Side-chain swaps in a minibinder against a DNA-directed RNA polymerase

The binder covers a helical surface where leucine, valine, methionine and tyrosine side chains lie among charged and polar ones. This surface belongs to a DNA-directed RNA polymerase from a marine sediment metagenome, and the sequence used may be one domain of it.

Target: MMLSIHNMLLPSCGEPIVTPTLDMVFGCYYLTTISPGAKGEGTILGSFGEAKLTYELGAIDLRAEIEVRDQQRGGQRVRTSVGRIIFNEVLPPKLDFYNKAIDKSSLKQIVTDCYRLLSNEDMAAVLDDLKQLGFYYATKSVDCFLVLALVA

Starting binder, 67 residues: ESLIELYDKAYDAVENGDVQKVYRILDKIDAKLGNDADDFIFEFLMAYHNSRKSAKIVIKKYKKKLQ

At the start, the binder's helix 2 lies against target Y115, R116 and N120. Its helix 3 runs across target K108, V111, T112 and Y115 and on to T21, M24 and L127. All structures and changes in binding described here come from computation, and none from experiment. Every swap is in the binder, and each mutant is made from and compared with the best design so far.

1. What does D38P, early in helix 3, do? Prediction: The modelled interaction gets much stronger. D38 touches target T112 and forms a salt bridge with R116. Proline gives up that bridge and rests against target K108 as well as T112. Its ring restricts the backbone and is often well tolerated in a helix's first turn, so it may steady helix 3 while adding nonpolar contact. D38P is carried forward.

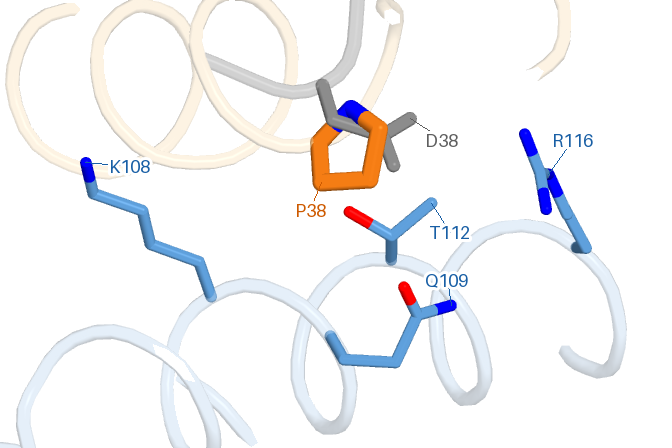
D38P beside target K108, Q109, T112 and R116, with the old side chain gray, the new one orange and target residues blue. Only one of the repeated predictions is pictured each time, with dashes for its possible hydrogen bonds; the text goes by what most predictions agree on, which may be fewer bonds.

2. How does M46L/H49Q, further along helix 3, compare? Prediction: It ranks higher. L46 keeps methionine's contacts with target M24 and K131 and adds T21 and L127, though a backbone hydrogen bond to K131 goes. Q49 stays against target L127 and trades histidine's hydrogen bond to D128 for one to the backbone of A124. Either swap could supply the gain, and both are kept.

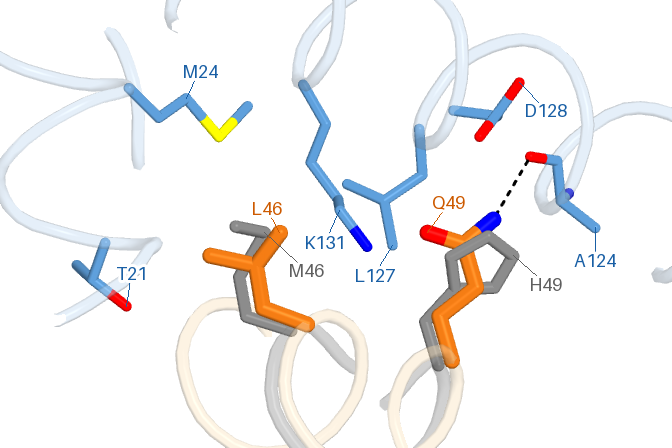
M46L/H49Q with target T21, M24, A124, L127, D128 and K131.

3. What follows from Q49L? Prediction: Predicted affinity is lower. Leucine lies against target L127, D128 and K131, but its side chain cannot make glutamine's hydrogen bond to the A124 backbone. That loss, along with a nonpolar group placed beside charged residues, probably accounts for the drop. Q49 stays.

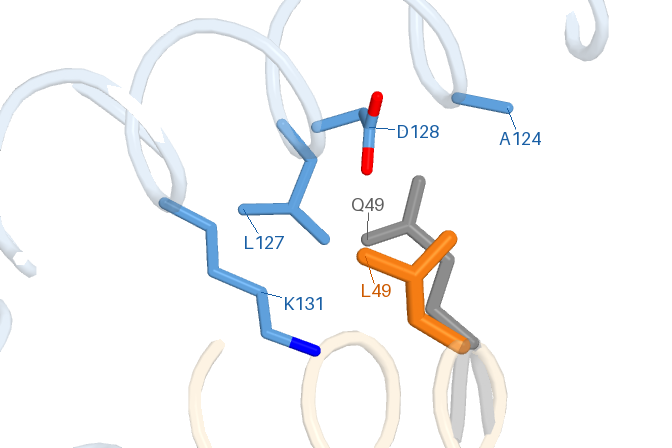
Q49L near target A124, L127, D128 and K131.

4. Where does Y23F/P38G/L46P, spanning helices 2 and 3, rank? Prediction: It ranks far lower and is dropped. The binder can no longer be placed reliably, so its new contacts are unknown. Beforehand, Y23 meets target Y115 and N120, P38 sits by target K108, Q109 and T112, and L46 covers the patch around target M24. Flexible glycine and a mid-helix proline could both unsettle helix 3, but no swap can be singled out.

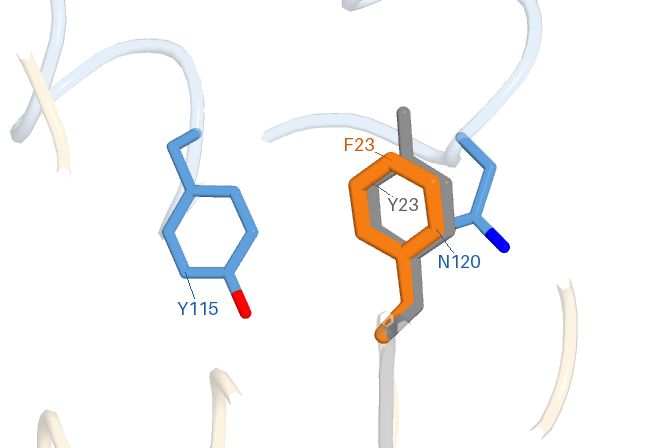
Y23F with target Y115 and N120, the mutant overlaid on the earlier design's pose.

5. What is the effect of D39W/L45V, both in helix 3? Prediction: The modelled interaction gets much weaker, and no dependable arrangement of the complex emerges. Tryptophan cannot replace the salt bridge from D39 to target K108, and valine has less reach than L45, which touches target Y115 and M123. Either loss may matter, and neither swap is kept.

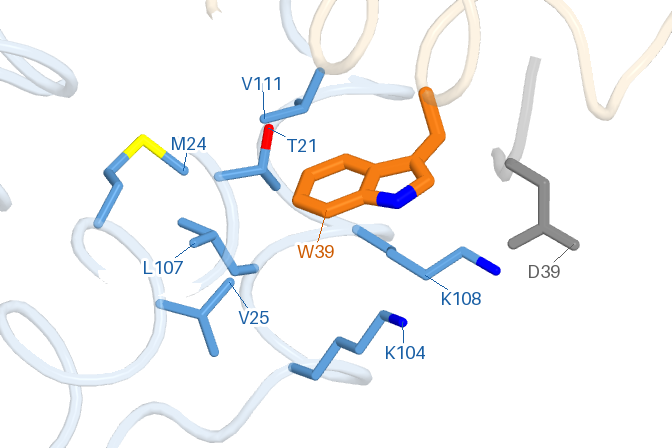
D39W with target residues including K104, L107, K108 and V111.

6. How does P38A fare? Prediction: Predicted affinity is much lower. Proline touches target K108, Q109 and T112, whereas alanine reaches only T112. Alanine is an excellent helix former, so helical tendency alone seems insufficient here. The ring's shape, its rigidity or both are the likelier assets, and P38 is retained.

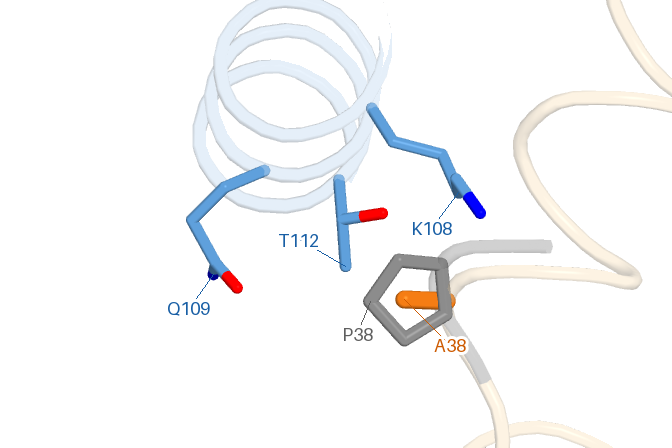
P38A beside target K108, Q109 and T112.

7. What happens with L26I/A37P, in helices 2 and 3? Prediction: This mutant ranks far lower. I26 touches target Y115 just as leucine does. A37 only grazes target R116, while P37 settles against K108, Q109 and T112. Meanwhile binder P38 loses target K108 and T112, and binder I41 loses T112. The new proline appears to displace its neighbour and shift the binder, although I26 may contribute. Both swaps are discarded.

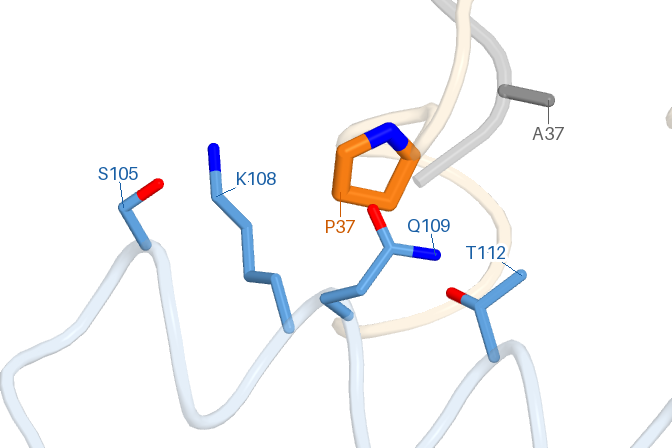
A37P with target S105, K108, Q109 and T112, the old binder overlaid on the new pose.

8. What does L46V do in the middle of helix 3? Prediction: Predicted affinity is about the same. Leucine lies against target T21, M24, L127 and K131, while the shorter valine only skims T21, M24 and L127. Close packing at this position therefore seems dispensable, a reminder that a visible contact need not contribute much. With no clear gain, L46 stays.

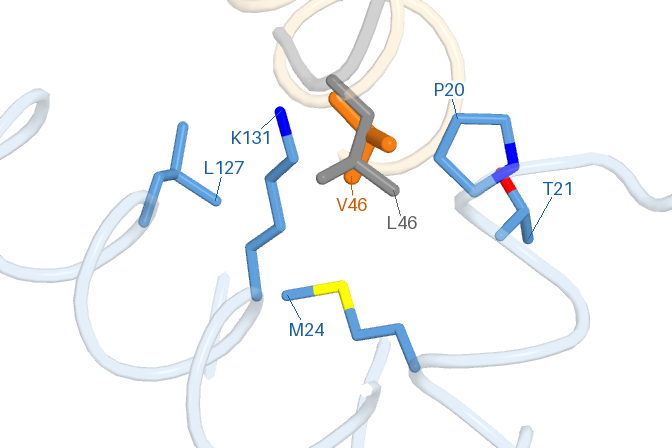
L46V among target P20, T21, M24, L127 and K131.

9. How does D39E/Q49M, in helix 3, compare? Prediction: The modelled interaction gets weaker. E39 preserves the salt bridge to target K108. M49 touches target L127 and D128 but lacks the hydrogen bond to A124, and binder I41 and L45 lose target T112 and M123, respectively. The resemblance to Q49L suggests that position 49 prefers a polar group, though E39 is not tested alone. The pair is set aside.

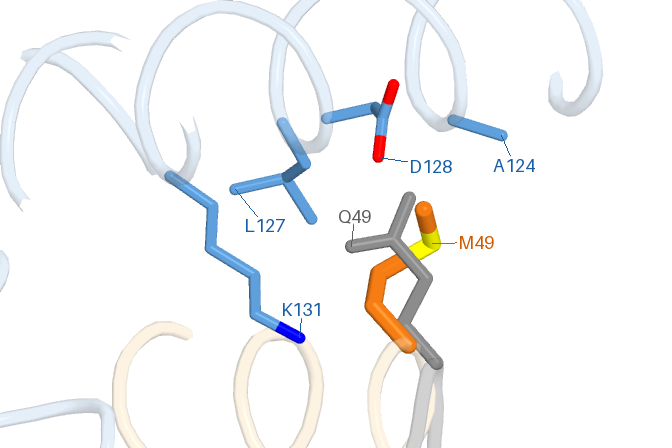
Q49M near target A124, L127, D128 and K131.

10. What comes of D30S/A37G/L46P, across helices 2 and 3? Prediction: Predicted affinity is far lower. D30 leans on target Y115 and pairs with R116, whereas neither S30 nor G37 holds a lasting contact. P46 keeps target T21 and M24 but loses L127 and K131. A hydrogen bond appears between binder Q20 and target N120, yet the missing salt bridge and a less stable helix 3 plausibly outweigh it. Nothing is carried forward.

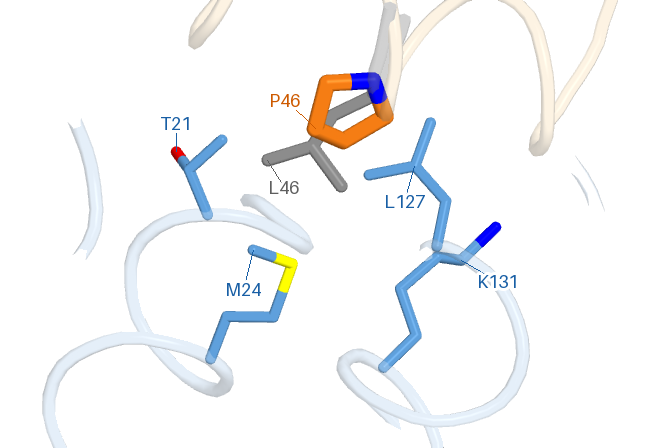
L46P with target T21, M24, L127 and K131.

11. Where does L26M/F42I, in helices 2 and 3, rank? Prediction: It ranks much lower and is not kept. M26 maintains the contact with target Y115. The F42 ring spans target T21, M24, L107, K108 and V111, but isoleucine reaches only K108 and V111. Poorer filling of this largely nonpolar site is the likelier cause, though the swaps are not separated.

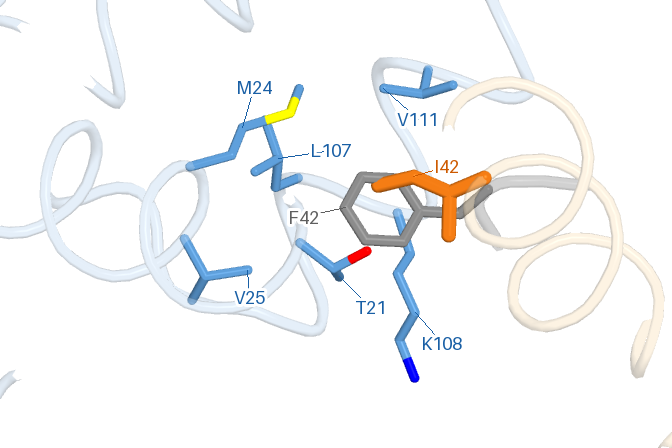
F42I among target T21, M24, V25, L107, K108 and V111.

12. What about F42V/N50Q, both in helix 3? Prediction: The modelled interaction gets far weaker. Neither asparagine nor glutamine at position 50 engages the target consistently. V42, like I42, holds target K108 and V111 while losing T21, M24 and L107, and binder I41 parts from target T112. This again suggests that a small branched side chain cannot stand in for the ring. Both swaps are dropped.

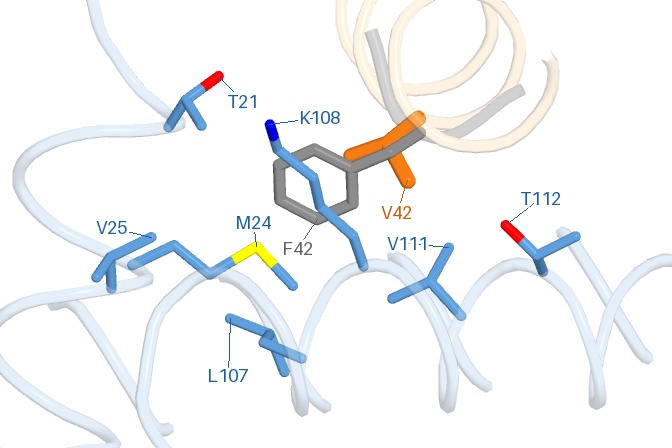
F42V with target residues including T21, M24, L107, K108 and V111.

13. How does P38N/F42N, in the same helix, fare? Prediction: Predicted affinity is much lower, and the binder's placement is too uncertain for contacts to be read. Small polar amides replace both the proline beside target T112 and the aromatic ring beside target L107 and V111. Lost nonpolar packing would fit the earlier results at both positions. P38 and F42 remain.

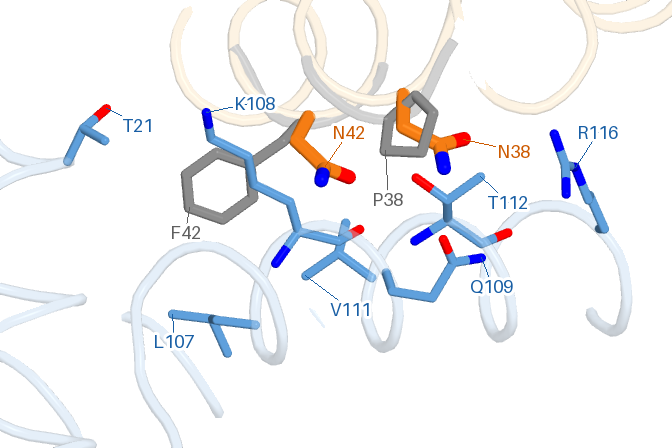
P38N/F42N with target residues including L107, K108, V111 and T112, the mutant overlaid on the earlier design's pose.

14. What does D30Y/G34Y, in helix 2 and the following loop, do? Prediction: The mutant ranks far lower. Y30 still touches target R116 but loses the salt bridge and the Y115 contact. G34 brushes target R116, while Y34 finds no regular partner, and binder I41 loses target T112. The cost may lie in removing the charge, or in replacing a glycine that helps the loop turn. Neither swap is adopted.

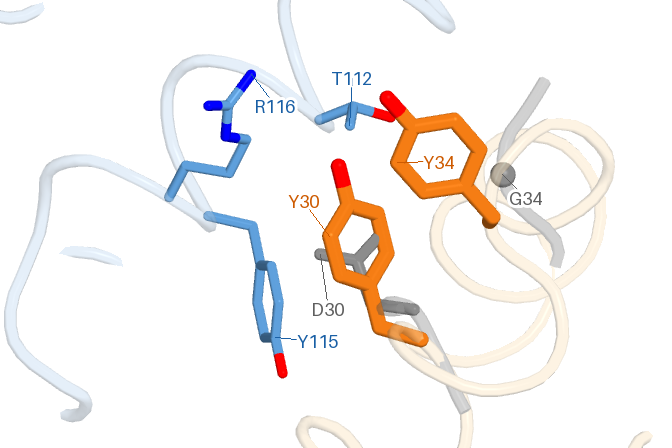
D30Y/G34Y near target T112, Y115 and R116.

15. What follows from D27N/D39T/L46W, in helices 2 and 3? Prediction: The modelled interaction gets much weaker. N27 keeps aspartate's hydrogen bonds to target Y115. T39 cannot form the salt bridge to target K108 and scarcely reaches it. W46 gains target P20 but loses L127, and binder I41 again leaves target T112. The lost charge pair and tryptophan's bulk are both plausible causes, and the mutant is discarded.

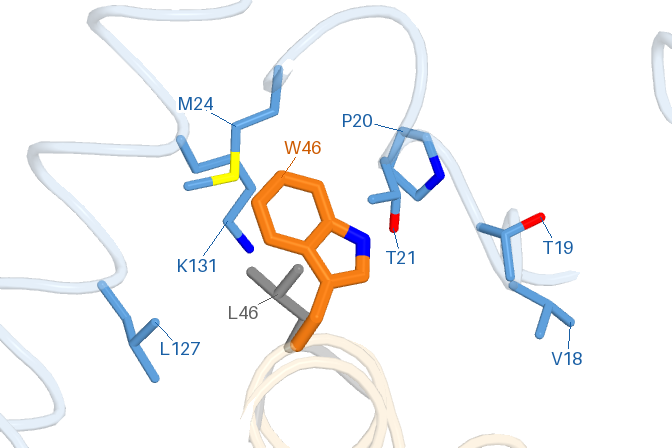
L46W with target residues including P20, T21, M24, L127 and K131.

16. How does L26R/K53E/I57K, in helices 2 and 4, compare? Prediction: Predicted affinity is higher. R26 preserves leucine's contact with target Y115 and adds a hydrogen bond to N120, as suits a long hydrocarbon stem with a polar tip. Binder Y23 loses its contact with target Y115, and binder D27 its backbone hydrogen bond to that residue. Positions 53 and 57 make no persistent target contact before or after, so R26 is the most direct explanation, but indirect help from helix 4 is possible. All three swaps are carried forward.

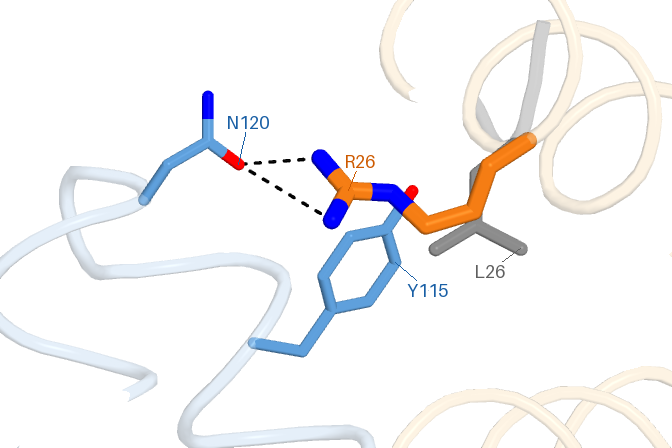
L26R beside target Y115 and N120.

17. What is the effect of R26E? Prediction: It ranks much lower, and the model cannot settle on where the binder sits. Arginine lies against target Y115 and hydrogen-bonds to N120. Glutamate is shorter and puts another negative charge near binder D27 and D30, which may disturb this part of the interface. R26 stays.

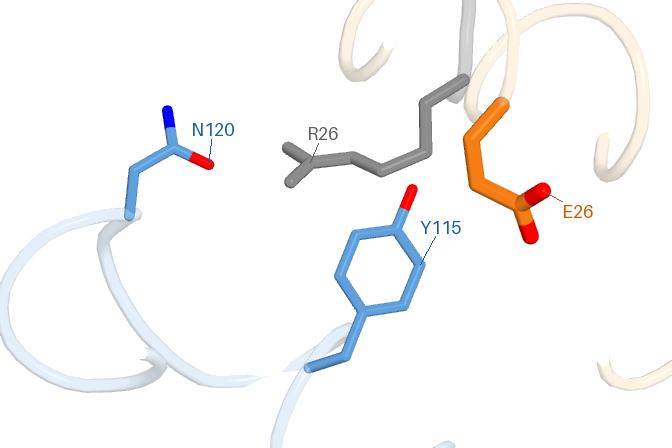
R26E with target Y115 and N120, the mutant overlaid on the earlier design's pose.

18. What happens with P38E in helix 3? Prediction: The modelled interaction gets weaker. Proline touches target K108 and T112, while glutamate touches Q109 and T112. Binder F42 also loses target M24, and binder Q49 a hydrogen bond to target K131, suggesting that proline helps seat the whole helix. The contacts do not explain why the drop is smaller than for P38A, which is made from a different parent. P38 is kept.

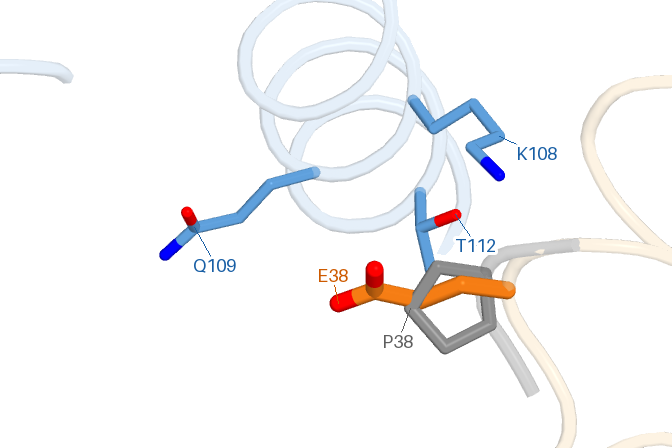
P38E beside target K108, Q109 and T112.

The best design overall is mutant 16, which carries L26R/D38P/M46L/H49Q/K53E/I57K. It ranks far higher than the start, and its interface is predicted with confidence.

Final binder: ESLIELYDKAYDAVENGDVQKVYRIRDKIDAKLGNDAPDFIFEFLLAYQNSRESAKKVIKKYKKKLQ

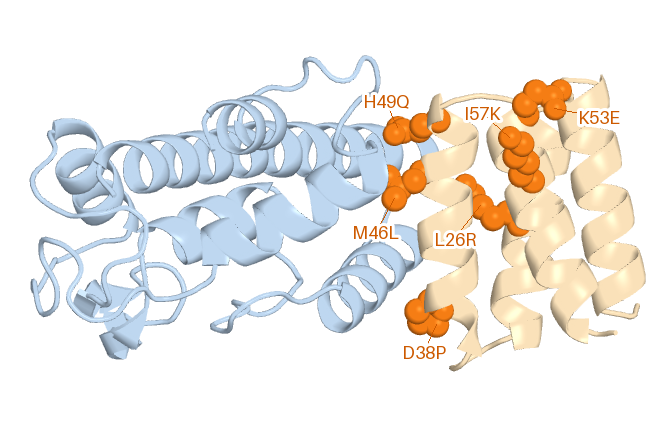
The whole final complex, with the target pale blue, the binder pale orange and side chains that differ from the start as orange spheres.

Against this target, the predictions favor a well-seated helix 3 with a nonpolar centre. They prefer proline at binder position 38, against target K108 and T112, the only swap shown to give a large gain alone. They also appear to favor a large ring at 42, reaching target T21, M24 and L107, although every replacement there comes with another swap. Binder I41 and L45 add nonpolar contact with target Y115, and position 46 accepts leucine or valine.

Around that centre, the predictions favor matched polar partners. Acidic side chains at binder 30 and 39 pair with target R116 and K108, binder D27 hydrogen-bonds to target Y115, and arginine at 26 spans target Y115 and N120. Glutamine at 49 hydrogen-bonds to the target's A124 backbone and, in the final model, to D128 and K131.

The predictions argue against replacing P38, putting glutamate at 26 or making 49 nonpolar. On the less certain evidence of combined swaps, they also disfavor shrinking F42, removing either salt bridge, adding proline at 37 or 46, and placing tryptophan at 46.